# Shaping a nanobody against a Nostoc LprI family protein

The target was a lysozyme inhibitor LprI family protein from Nostoc sp.: MTLVQKLNCNNAQTQAGINECTELFYQNADKKLNRVYQQLLPTLESYRKQKLIAAQVASIKFRDTNCEFERSRYEGGSIALTIYFGCLENSTKLRTQQLQEYLKADPEFDKNC

The starting binder was a nanobody of 125 residues: QVQLVESGGGVVQTGDSLMLSCTVSGHTSTIKAMGWFRQTPRKQREFVAAISRRDGSTIYGNSVKGRFTVSRDNAKNMVYLRMNSLKPEDTAVYFCAVLKMGAVDPENEEVYLYWGQGTQVTVSS

Modelled complex:
Amino acid sequence: MTLVQKLNCNNAQTQAGINECTELFYQNADKKLNRVYQQLLPTLESYRKQKLIAAQVASIKFRDTNCEFERSRYEGGSIALTIYFGCLENSTKLRTQQLQEYLKADPEFDKNC
Amino acid sequence: QVQLVESGGGVVQTGDSLMLSCTVSGHTSTIKAMGWFRQTPRKQREFVAAISRRDGSTIYGNSVKGRFTVSRDNAKNMVYLRMNSLKPEDTAVYFCAVLKMGAVDPENEEVYLYWGQGTQVTVSS
């Protein structure tokens, strides 16, 4: 039996609580990204699949380094993790939206709609 | 960004055991898995083992199954490779690497974002 605790992210008032919630928001966004990526990848021919793999690797590397850059403005401060995970969440949501548009443009999907 | 340092390599005899360590620094909370690869001068880099950060599940290359064990200590940001029953063909530079991407083949070296400098393992006859 798993003990379930309610995390109230609408009313987080401490920096530690805010940081925990922004990390959770990023993790949820990342799970959705991976789910959409898994849906898109098998719809592609092999040569396009390789290009998508390369693009996804590049996008994750960019996300990691860019959000380190954004966090570095607050290095040593307690808000740095909030900035970092917020950046990760936003970047992840944007990439997810791009992949979802590719999935909607799939010729098989368009034929059915 | 993460940085990786391997240690524990050396010269051993056929049949010996050796444990390699990989120290991980930087933002480790975004890591999905850690992998071990090895390289000889005349061969492509070979997948050895990988371990999931979340649930500790493992995958092994065919040439090392049953002889090598990968493990981790998330609290210490450490990953280990215990190598038993070593053979001369295990002689290589061993690298650890970080996977930050879900839903990928962990045996594919192209999906690993960060790599260590490597540690030499030499197995004498």
């Amino acid at each position: 039996m798993t003990l379930v605790q309610k995390l109230n992210c609408n009313n987080a008032q401490t920096q530690a609580g805010i940081n925990e919630c922004t990390e959770l928001f990023y993790q949820n966004a990342d799970k959705k990204l991976n789910r959409v990526y898994q849906q898109l990848l098998p719809t592609l021919e092999s040569y396009r699949k390789q290009k998508l793999i390369a693009a996804q690797v590049a996008s994750i590397k960019f996300r990691d380094t860019n959000c380190e850059f954004e966090r570095s403005r607050y290095e040593g401060g307690s808000i740095a993790l909030t900035i970092y995970f917020g950046c990760l969440e936003n970047s992840t949501k944007l990439r997810t939206q791009q992949l979802q548009e590719y999935l909607k443009a799939d010729p098989e999907f368009d034929k059915n709609c | 960004q993460v940085q990786l340092v391997e240690s524990g390599g050396g010269v051993v005899q056929t049949g010996d055991s050796l444990m390699l360590s990989c120290t991980v620094s930087g933002h480790t909370s975004t890591i999905k898995a850690m992998g071990w690869f090895r390289q000889t001068p005349r061969k492509q880099r070979e997948f050895v083992a990988a371990i999931s950060r979340r649930d500790g599940s493992t995958i092994y290359g065919n040439s090392v199954k049953g002889r090598f064990t990968v493990s981790r200590d998330n609290a210490k940001n450490m990953v280990y490779l215990r190598m038993n029953s070593l053979k001369p063909e295990d002689t290589a530079v061993y690298f650890c690497a970080v996977l930050k991407m879900g839903a990928v083949d962990p045996e594919n070296e192209e999906v690993y974002l960060y790599w260590g400098q490597g540690t030499q393992v030499t197995v004498s006859s």

The site lay across the target's helices and mixed polar and nonpolar surfaces. In the binder's first variable loop, CDR1, His27 lay against the target's Glu68, Arg71 and Tyr84, Thr30 rested on Tyr26, and Lys32 formed a salt bridge with Asp30. In the third loop, CDR3, Lys100 and Tyr114 engaged the target's Asp64, while Met101 and Leu113 covered a patch around Ile60. Numbering runs sequentially along each chain and follows no antibody scheme.

All structures and outcomes here were predicted by computer, and binding was never measured. Each round introduced mutations into the best design so far and was judged against it.

## CDR3, CDR1 and the surface around the target's Asp64

The first round changed glycine 102 to leucine and tyrosine 114 to glutamine, a pair expected to make little difference. Leu102 reached the target's Asn34 and Gln38, forming a backbone hydrogen bond with the former. Gln114 gave up the tyrosine's hydrogen bond to target Asp64 and its contact with Lys61. Gain and loss may have cancelled, and the starting design was kept.

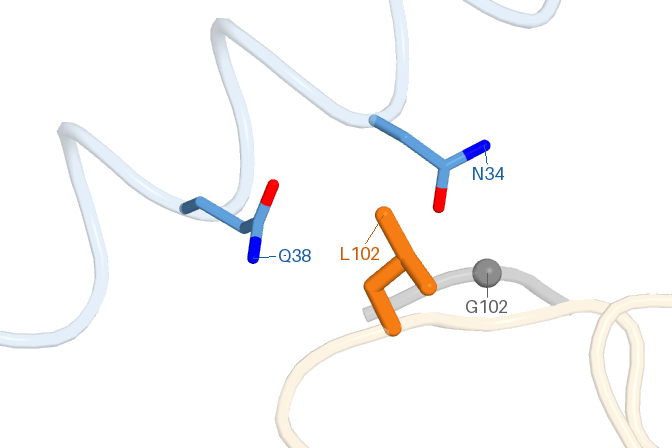
Glycine 102 to leucine, with the old residue in gray, the new side chain in orange and the target's Asn34 and Gln38 in blue. In every panel, a dashed line is a polar contact in that particular model; a bond that most other predictions lack is treated as absent in the text.

Changing threonine 30 to isoleucine and lysine 100 to histidine was expected to hurt greatly. The threonine had rested on the target's Tyr26, and the lysine had paired with its Asp64. The variant could not be placed reliably on the target, so the damage could not be traced to either mutation, and both were dropped.

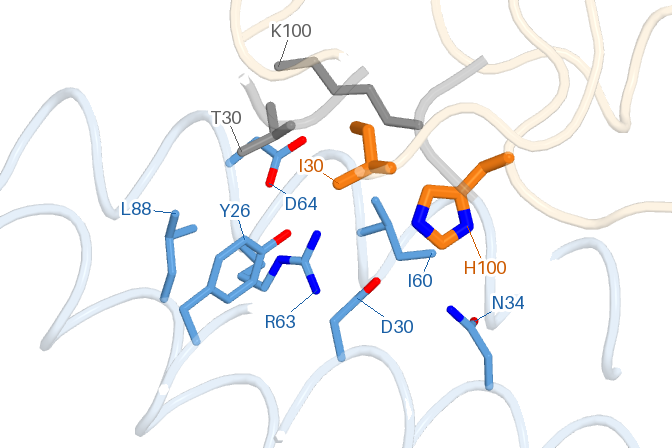
Lysine 100 to histidine and threonine 30 to isoleucine, with target residues including Tyr26, Asp30, Ile60 and Asp64.

The third round, lysine 100 to tyrosine with leucine 113 to valine, was expected to help greatly. Position 100 exchanged its salt bridge to the target's Asp64 for contact with Ile60. Val113 kept the leucine's contacts with target Ile60 and Lys61 and added Val57. Covering this nonpolar patch was plausibly worth more than a charge pair competing with water, although the separate contributions were unknown. Both mutations were carried forward.

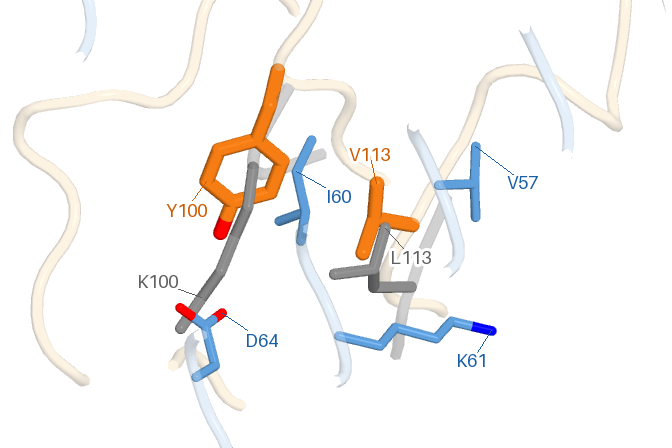
Leucine 113 to valine and lysine 100 to tyrosine, beside the target's Val57, Ile60, Lys61 and Asp64.

Next came histidine 27 to valine, glutamate 107 to serine and glutamate 110 to alanine, which together were expected to help. Val27 lost the histidine's hydrogen bond to the target's Arg71 but stayed against Tyr84 and Phe85, aromatic neighbours that suit a nonpolar side chain. Before and after, position 107 had no stable contact and position 110 only grazed target Ile53 and Val57. The contacts offered no clear reason for the gain, but all three mutations joined the best design so far.

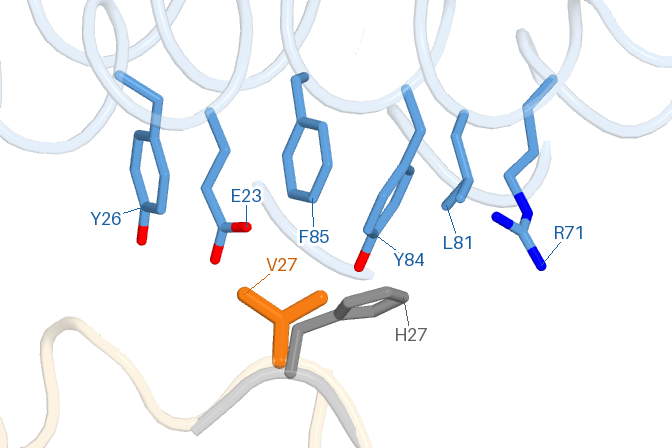
Histidine 27 to valine, with target residues including Arg71, Tyr84 and Phe85.

## The loops facing the target's Asp30, Gln38 and Ile60

Lysine 32 to serine, combined with tyrosine 100 to serine, was expected to hurt badly. Ser32 lost the salt bridge to the target's Asp30, and Ser100 only brushed Asn34 and the Ile60 that the tyrosine had covered. The binder's Thr30 also lost its hydrogen bond to target Tyr26. Serine was probably too short at one or both positions, and neither mutation was kept.

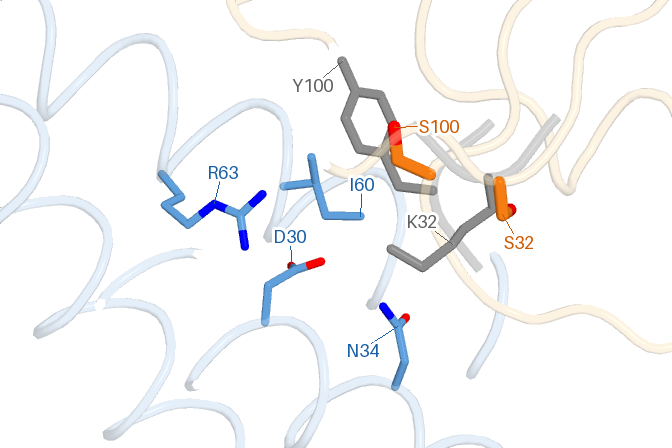
Tyrosine 100 to serine and lysine 32 to serine, near the target's Asp30, Asn34, Ile60 and Arg63.

The sixth round changed lysine 32 to leucine, methionine 101 to isoleucine and valine 113 to aspartate; it was expected to hurt severely and was discarded. No dependable arrangement of the complex emerged, leaving only the old contacts as clues. Leucine could not replace the charge facing the target's Asp30, and isoleucine put a branch where methionine had met target Tyr37 and Gln56. Aspartate brought a charge to a position facing target Val57 and Ile60. Any of these might have been responsible.

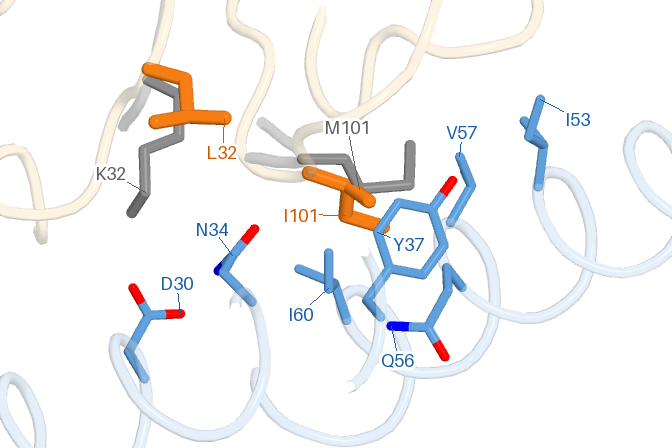
Methionine 101 to isoleucine and lysine 32 to leucine, laid onto the earlier design's pose, with target residues including Asp30, Tyr37 and Gln56.

Mutating serine 29 to leucine and threonine 30 to phenylalanine was expected to hurt a great deal. Ser29 had formed hydrogen bonds with the target's Glu23 and Gln27, and Thr30 with its Tyr26. Bulky side chains without hydroxyl groups may have suited this polar surface poorly, but the variant's placement was too uncertain to show it. The pair was set aside.

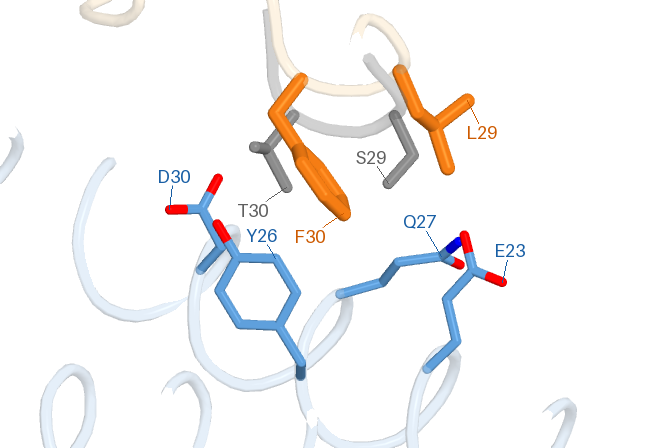
Threonine 30 to phenylalanine and serine 29 to leucine, with the target's Glu23, Tyr26, Gln27 and Asp30.

In the eighth round, alanine 103 to valine and tyrosine 114 to histidine were expected to hurt substantially. Yet Val103 kept the alanine's contact with the target's Gln38 and added Leu41, while His114 preserved the hydrogen bond to target Asp64. The contacts did not explain the loss, a reminder that touching more of the target need not improve a design. Neither mutation was retained.

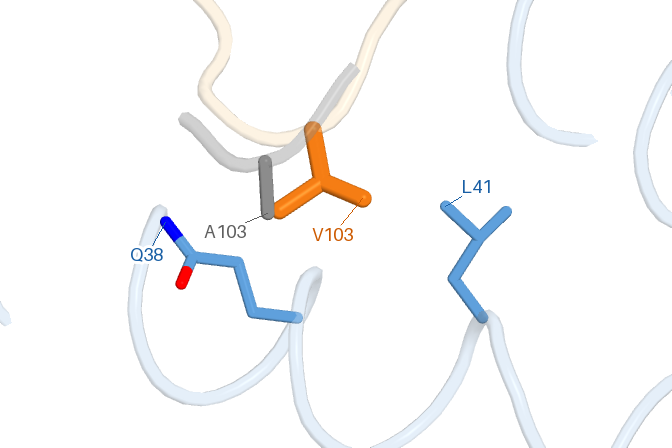
Alanine 103 to valine, beside the target's Gln38 and Leu41.

Serine 29 to alanine, tyrosine 100 to isoleucine and valine 111 to leucine were jointly expected to hurt greatly, and were not adopted. The mutations removed the hydroxyl facing the target's Glu23 and Gln27 and the ring lying on its Ile60. Val111 had only skimmed target Ile53 and Val57, which made the other two likelier causes, though there was no trustworthy model of the complex to check.

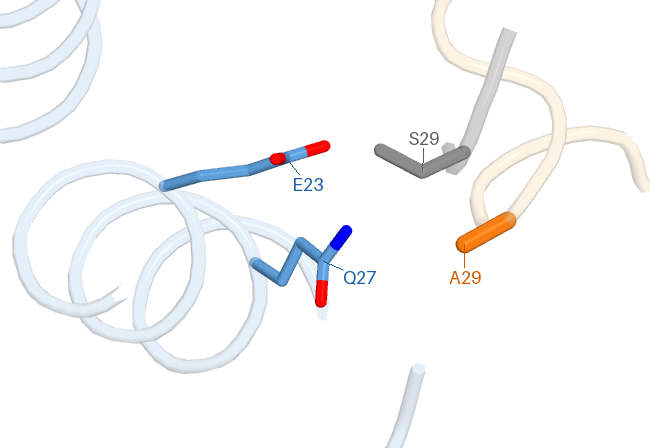
Serine 29 to alanine, with the target's Glu23 and Gln27.

The tenth round paired tyrosine 100 to leucine with tyrosine 112 to serine and was expected to hurt sharply. Tyr100 had lain on the target's Ile60, whereas Tyr112 had scarcely reached Val57, and the new contacts could not be established. Leucine may have been a poor substitute for a flat ring, or Tyr112 may have supported the loop itself. The best design so far stood.

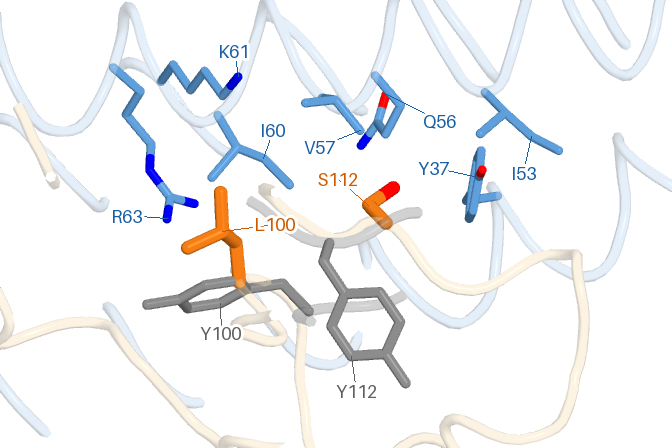
Tyrosine 100 to leucine and tyrosine 112 to serine, with target residues including Val57, Ile60 and Lys61.

Threonine 30 to asparagine, alanine 103 to glycine and valine 104 to glutamine were expected to hurt. Asn30 kept the hydrogen bond to the target's Tyr26 but lost contact with Gln27, and Gly103 nearly let go of target Gln38. Gln104 added a hydrogen bond to target Tyr37, on which the valine had simply rested. The binder's Lys32, though unchanged, lost its salt bridge to target Asp30. These losses may have outweighed the gains, and the set was dropped.

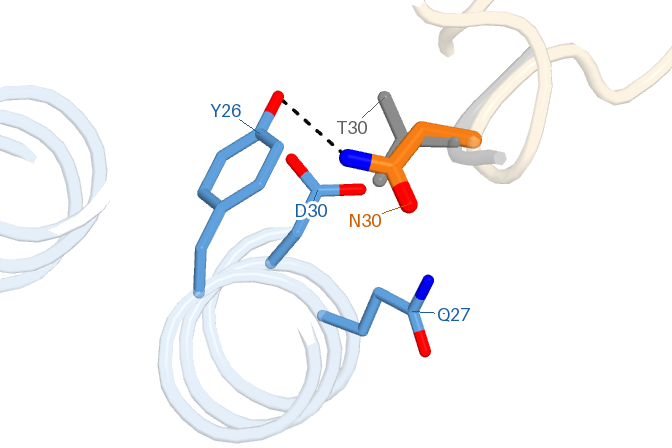
Threonine 30 to asparagine, with the target's Tyr26, Gln27 and Asp30.

## Positions near the target's Val57, Tyr37 and Gln27

The twelfth round, tyrosine 112 to phenylalanine with tyrosine 114 to phenylalanine, was expected to hurt badly and was not kept. Position 112 remained at the fringe of the target's Val57. Phe114 lay against target Lys61 and Asp64 but lacked the hydrogen bond to the latter, and the binder's Gln1 shifted from target Asp64 and Tyr84 to Glu68. The missing bond at 114 could be only part of the explanation, since the earlier glutamine variant had lost it without net harm and the histidine variant had kept it and fared poorly.

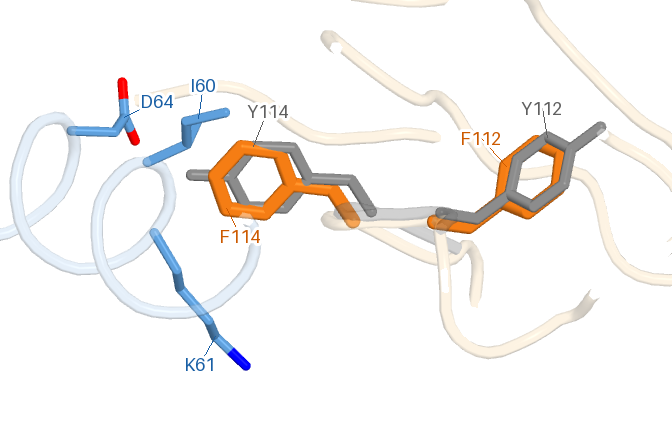
Tyrosine 114 to phenylalanine and tyrosine 112 to phenylalanine, near the target's Ile60, Lys61 and Asp64.

Changing methionine 101 to valine, alanine 110 to valine and valine 113 to isoleucine was expected to hurt severely. Val101 still met the target's Tyr37 and Gln56 and added Val57, position 110 stayed peripheral, and Ile113 touched the same residues as before. The binder's Gln1 again moved to target Glu68, but contacts at the mutated positions did not account for so large a loss. All three mutations were discarded.

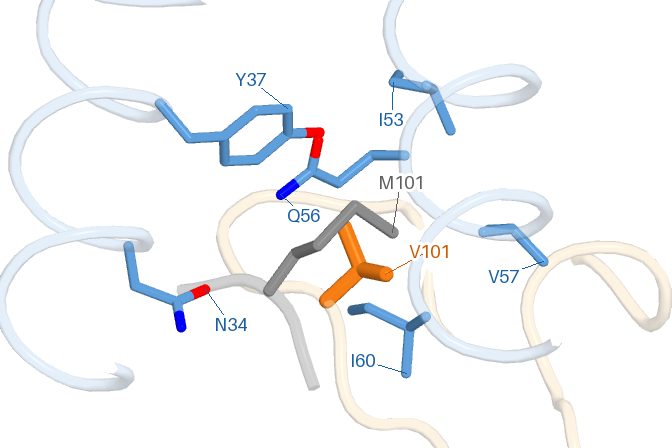
Methionine 101 to valine, with target residues including Tyr37, Gln56 and Val57.

Serine 29 to glycine and valine 104 to alanine followed, and were expected to hurt greatly. They removed the side chain facing the target's Glu23 and Gln27 and shortened the one resting on its Tyr37. Lost contact or a more flexible CDR1 could have contributed, but the prediction settled on no reliable complex. The pair went no further.

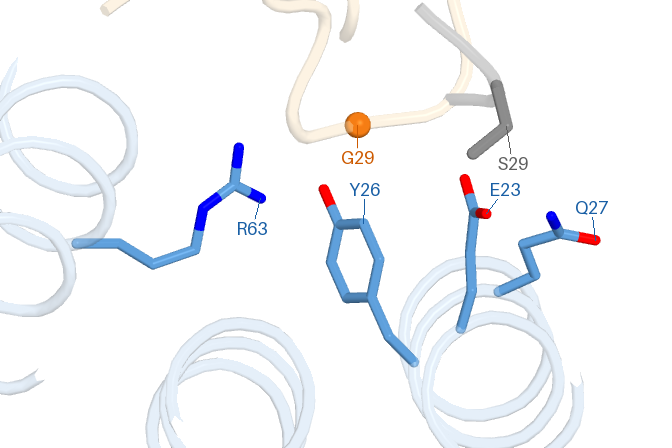
Serine 29 to glycine, laid onto the earlier design's pose, with the target's Glu23, Tyr26, Gln27 and Arg63.

In the fifteenth round, tyrosine 100 to valine and tyrosine 112 to aspartate were expected to hurt a great deal, and were left behind. The binder's position on the target was uncertain. Valine may have been too short to cover the target's Ile60 as the tyrosine had, while aspartate replaced a ring near target Val57 with a charge.

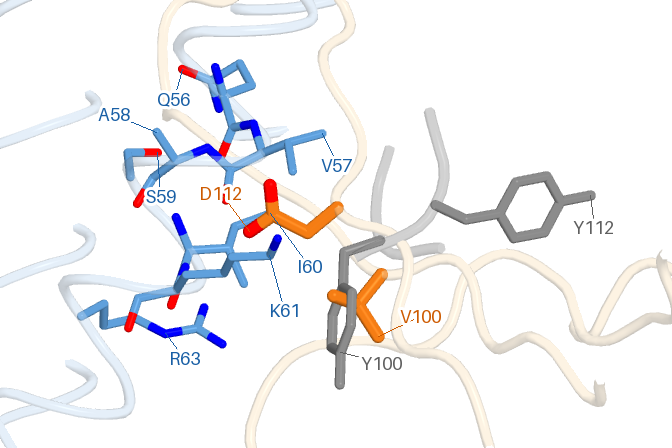
Tyrosine 100 to valine and tyrosine 112 to aspartate, laid onto the earlier design's pose, with target residues including Val57, Ile60 and Lys61.

## CDR2 and the CDR3 loop

Arginine 54 to asparagine, in CDR2, and leucine 99 to glutamate, in CDR3, were together expected to help. Neither position made lasting contact with the target before or after, but nearby CDR3 contacts changed. The binder's Tyr100 took over from Gly102 in forming a backbone hydrogen bond to target Asn34. Met101 gained a backbone hydrogen bond to target Gln38 and contact with Val57, while the binder's Ala103 left Gln38. This suggested an indirect effect on how the loop sat, and both mutations were carried forward.

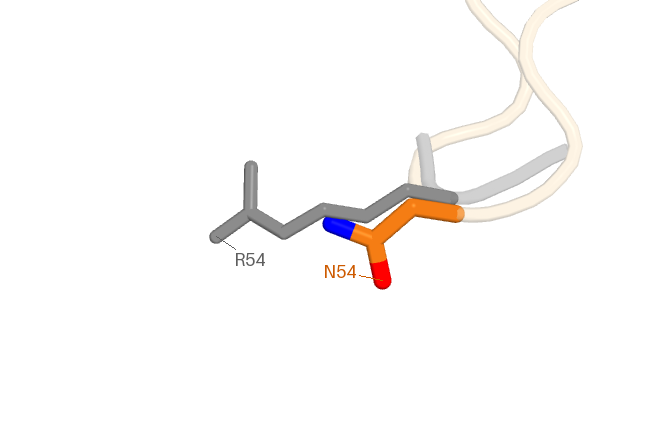
Arginine 54 to asparagine, with no target residue close enough to be drawn.

Tyrosine 100 to phenylalanine with asparagine 108 to aspartate was expected to leave the design about as it was. Phe100 preserved both the contact with the target's Ile60 and the backbone hydrogen bond to Asn34, suggesting that the ring mattered more than its hydroxyl. Position 108 had grazed target Ile53 and now grazed Gln50 as well. The best design so far was retained.

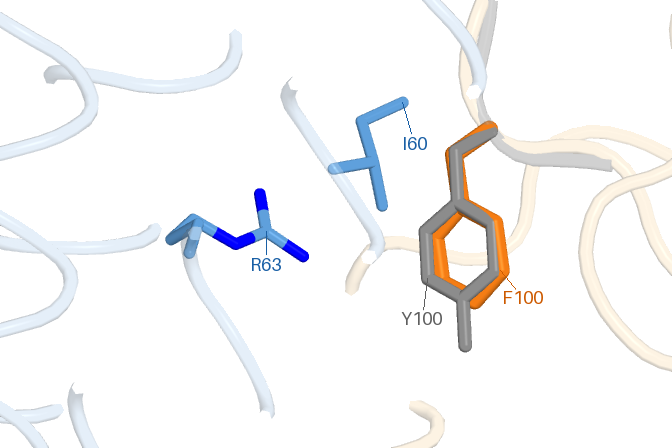
Tyrosine 100 to phenylalanine, beside the target's Ile60 and Arg63.

## The interface as a whole

The best design overall came from the sixteenth round: QVQLVESGGGVVQTGDSLMLSCTVSGVTSTIKAMGWFRQTPRKQREFVAAISRNDGSTIYGNSVKGRFTVSRDNAKNMVYLRMNSLKPEDTAVYFCAVEYMGAVDPSNEAVYVYWGQGTQVTVSS

It differed from the start by Val27, Asn54, Glu99, Tyr100, Ser107, Ala110 and Val113. Together these mutations were expected to help greatly, and the interface was predicted with confidence.

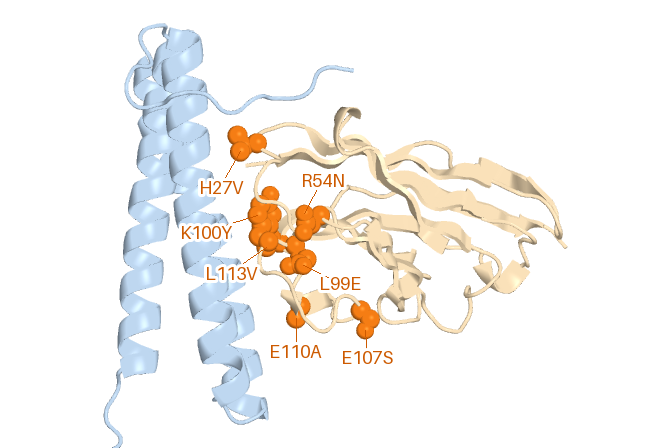
The whole final complex, with the target in pale blue, the binder in pale orange and the side chains that differ from the start as orange spheres.

In CDR3, the predictions favored nonpolar cover for the target's Val57 and Ile60: a six-membered aromatic ring at binder position 100, methionine at 101 and valine at 113. Backbone hydrogen bonds from binder residues 100 to 102 tied the loop to target Asn34 and Gln38, and no replacement improved on Tyr114 facing target Asp64. In CDR1, they favored Val27 against the target's Tyr84 and Phe85, small hydroxyl side chains at 29 and 30 for its Glu23, Tyr26 and Gln27, and a positively charged Lys32 opposite its Asp30. Positions outside direct contact also mattered, as Asn54 and Glu99 jointly showed.

The predictions disfavored variants that replaced the binder's Ser29, Thr30, Lys32 or Tyr112, put a branched side chain at 101, or placed serine, histidine or a branched aliphatic residue at 100. Because every round combined mutations, these preferences were inferred from recurring patterns and were not isolated one by one. Overall, the modelled target preferred a binder that covered its nonpolar patch while leaving the polar contacts of binder positions 29, 30 and 32 intact.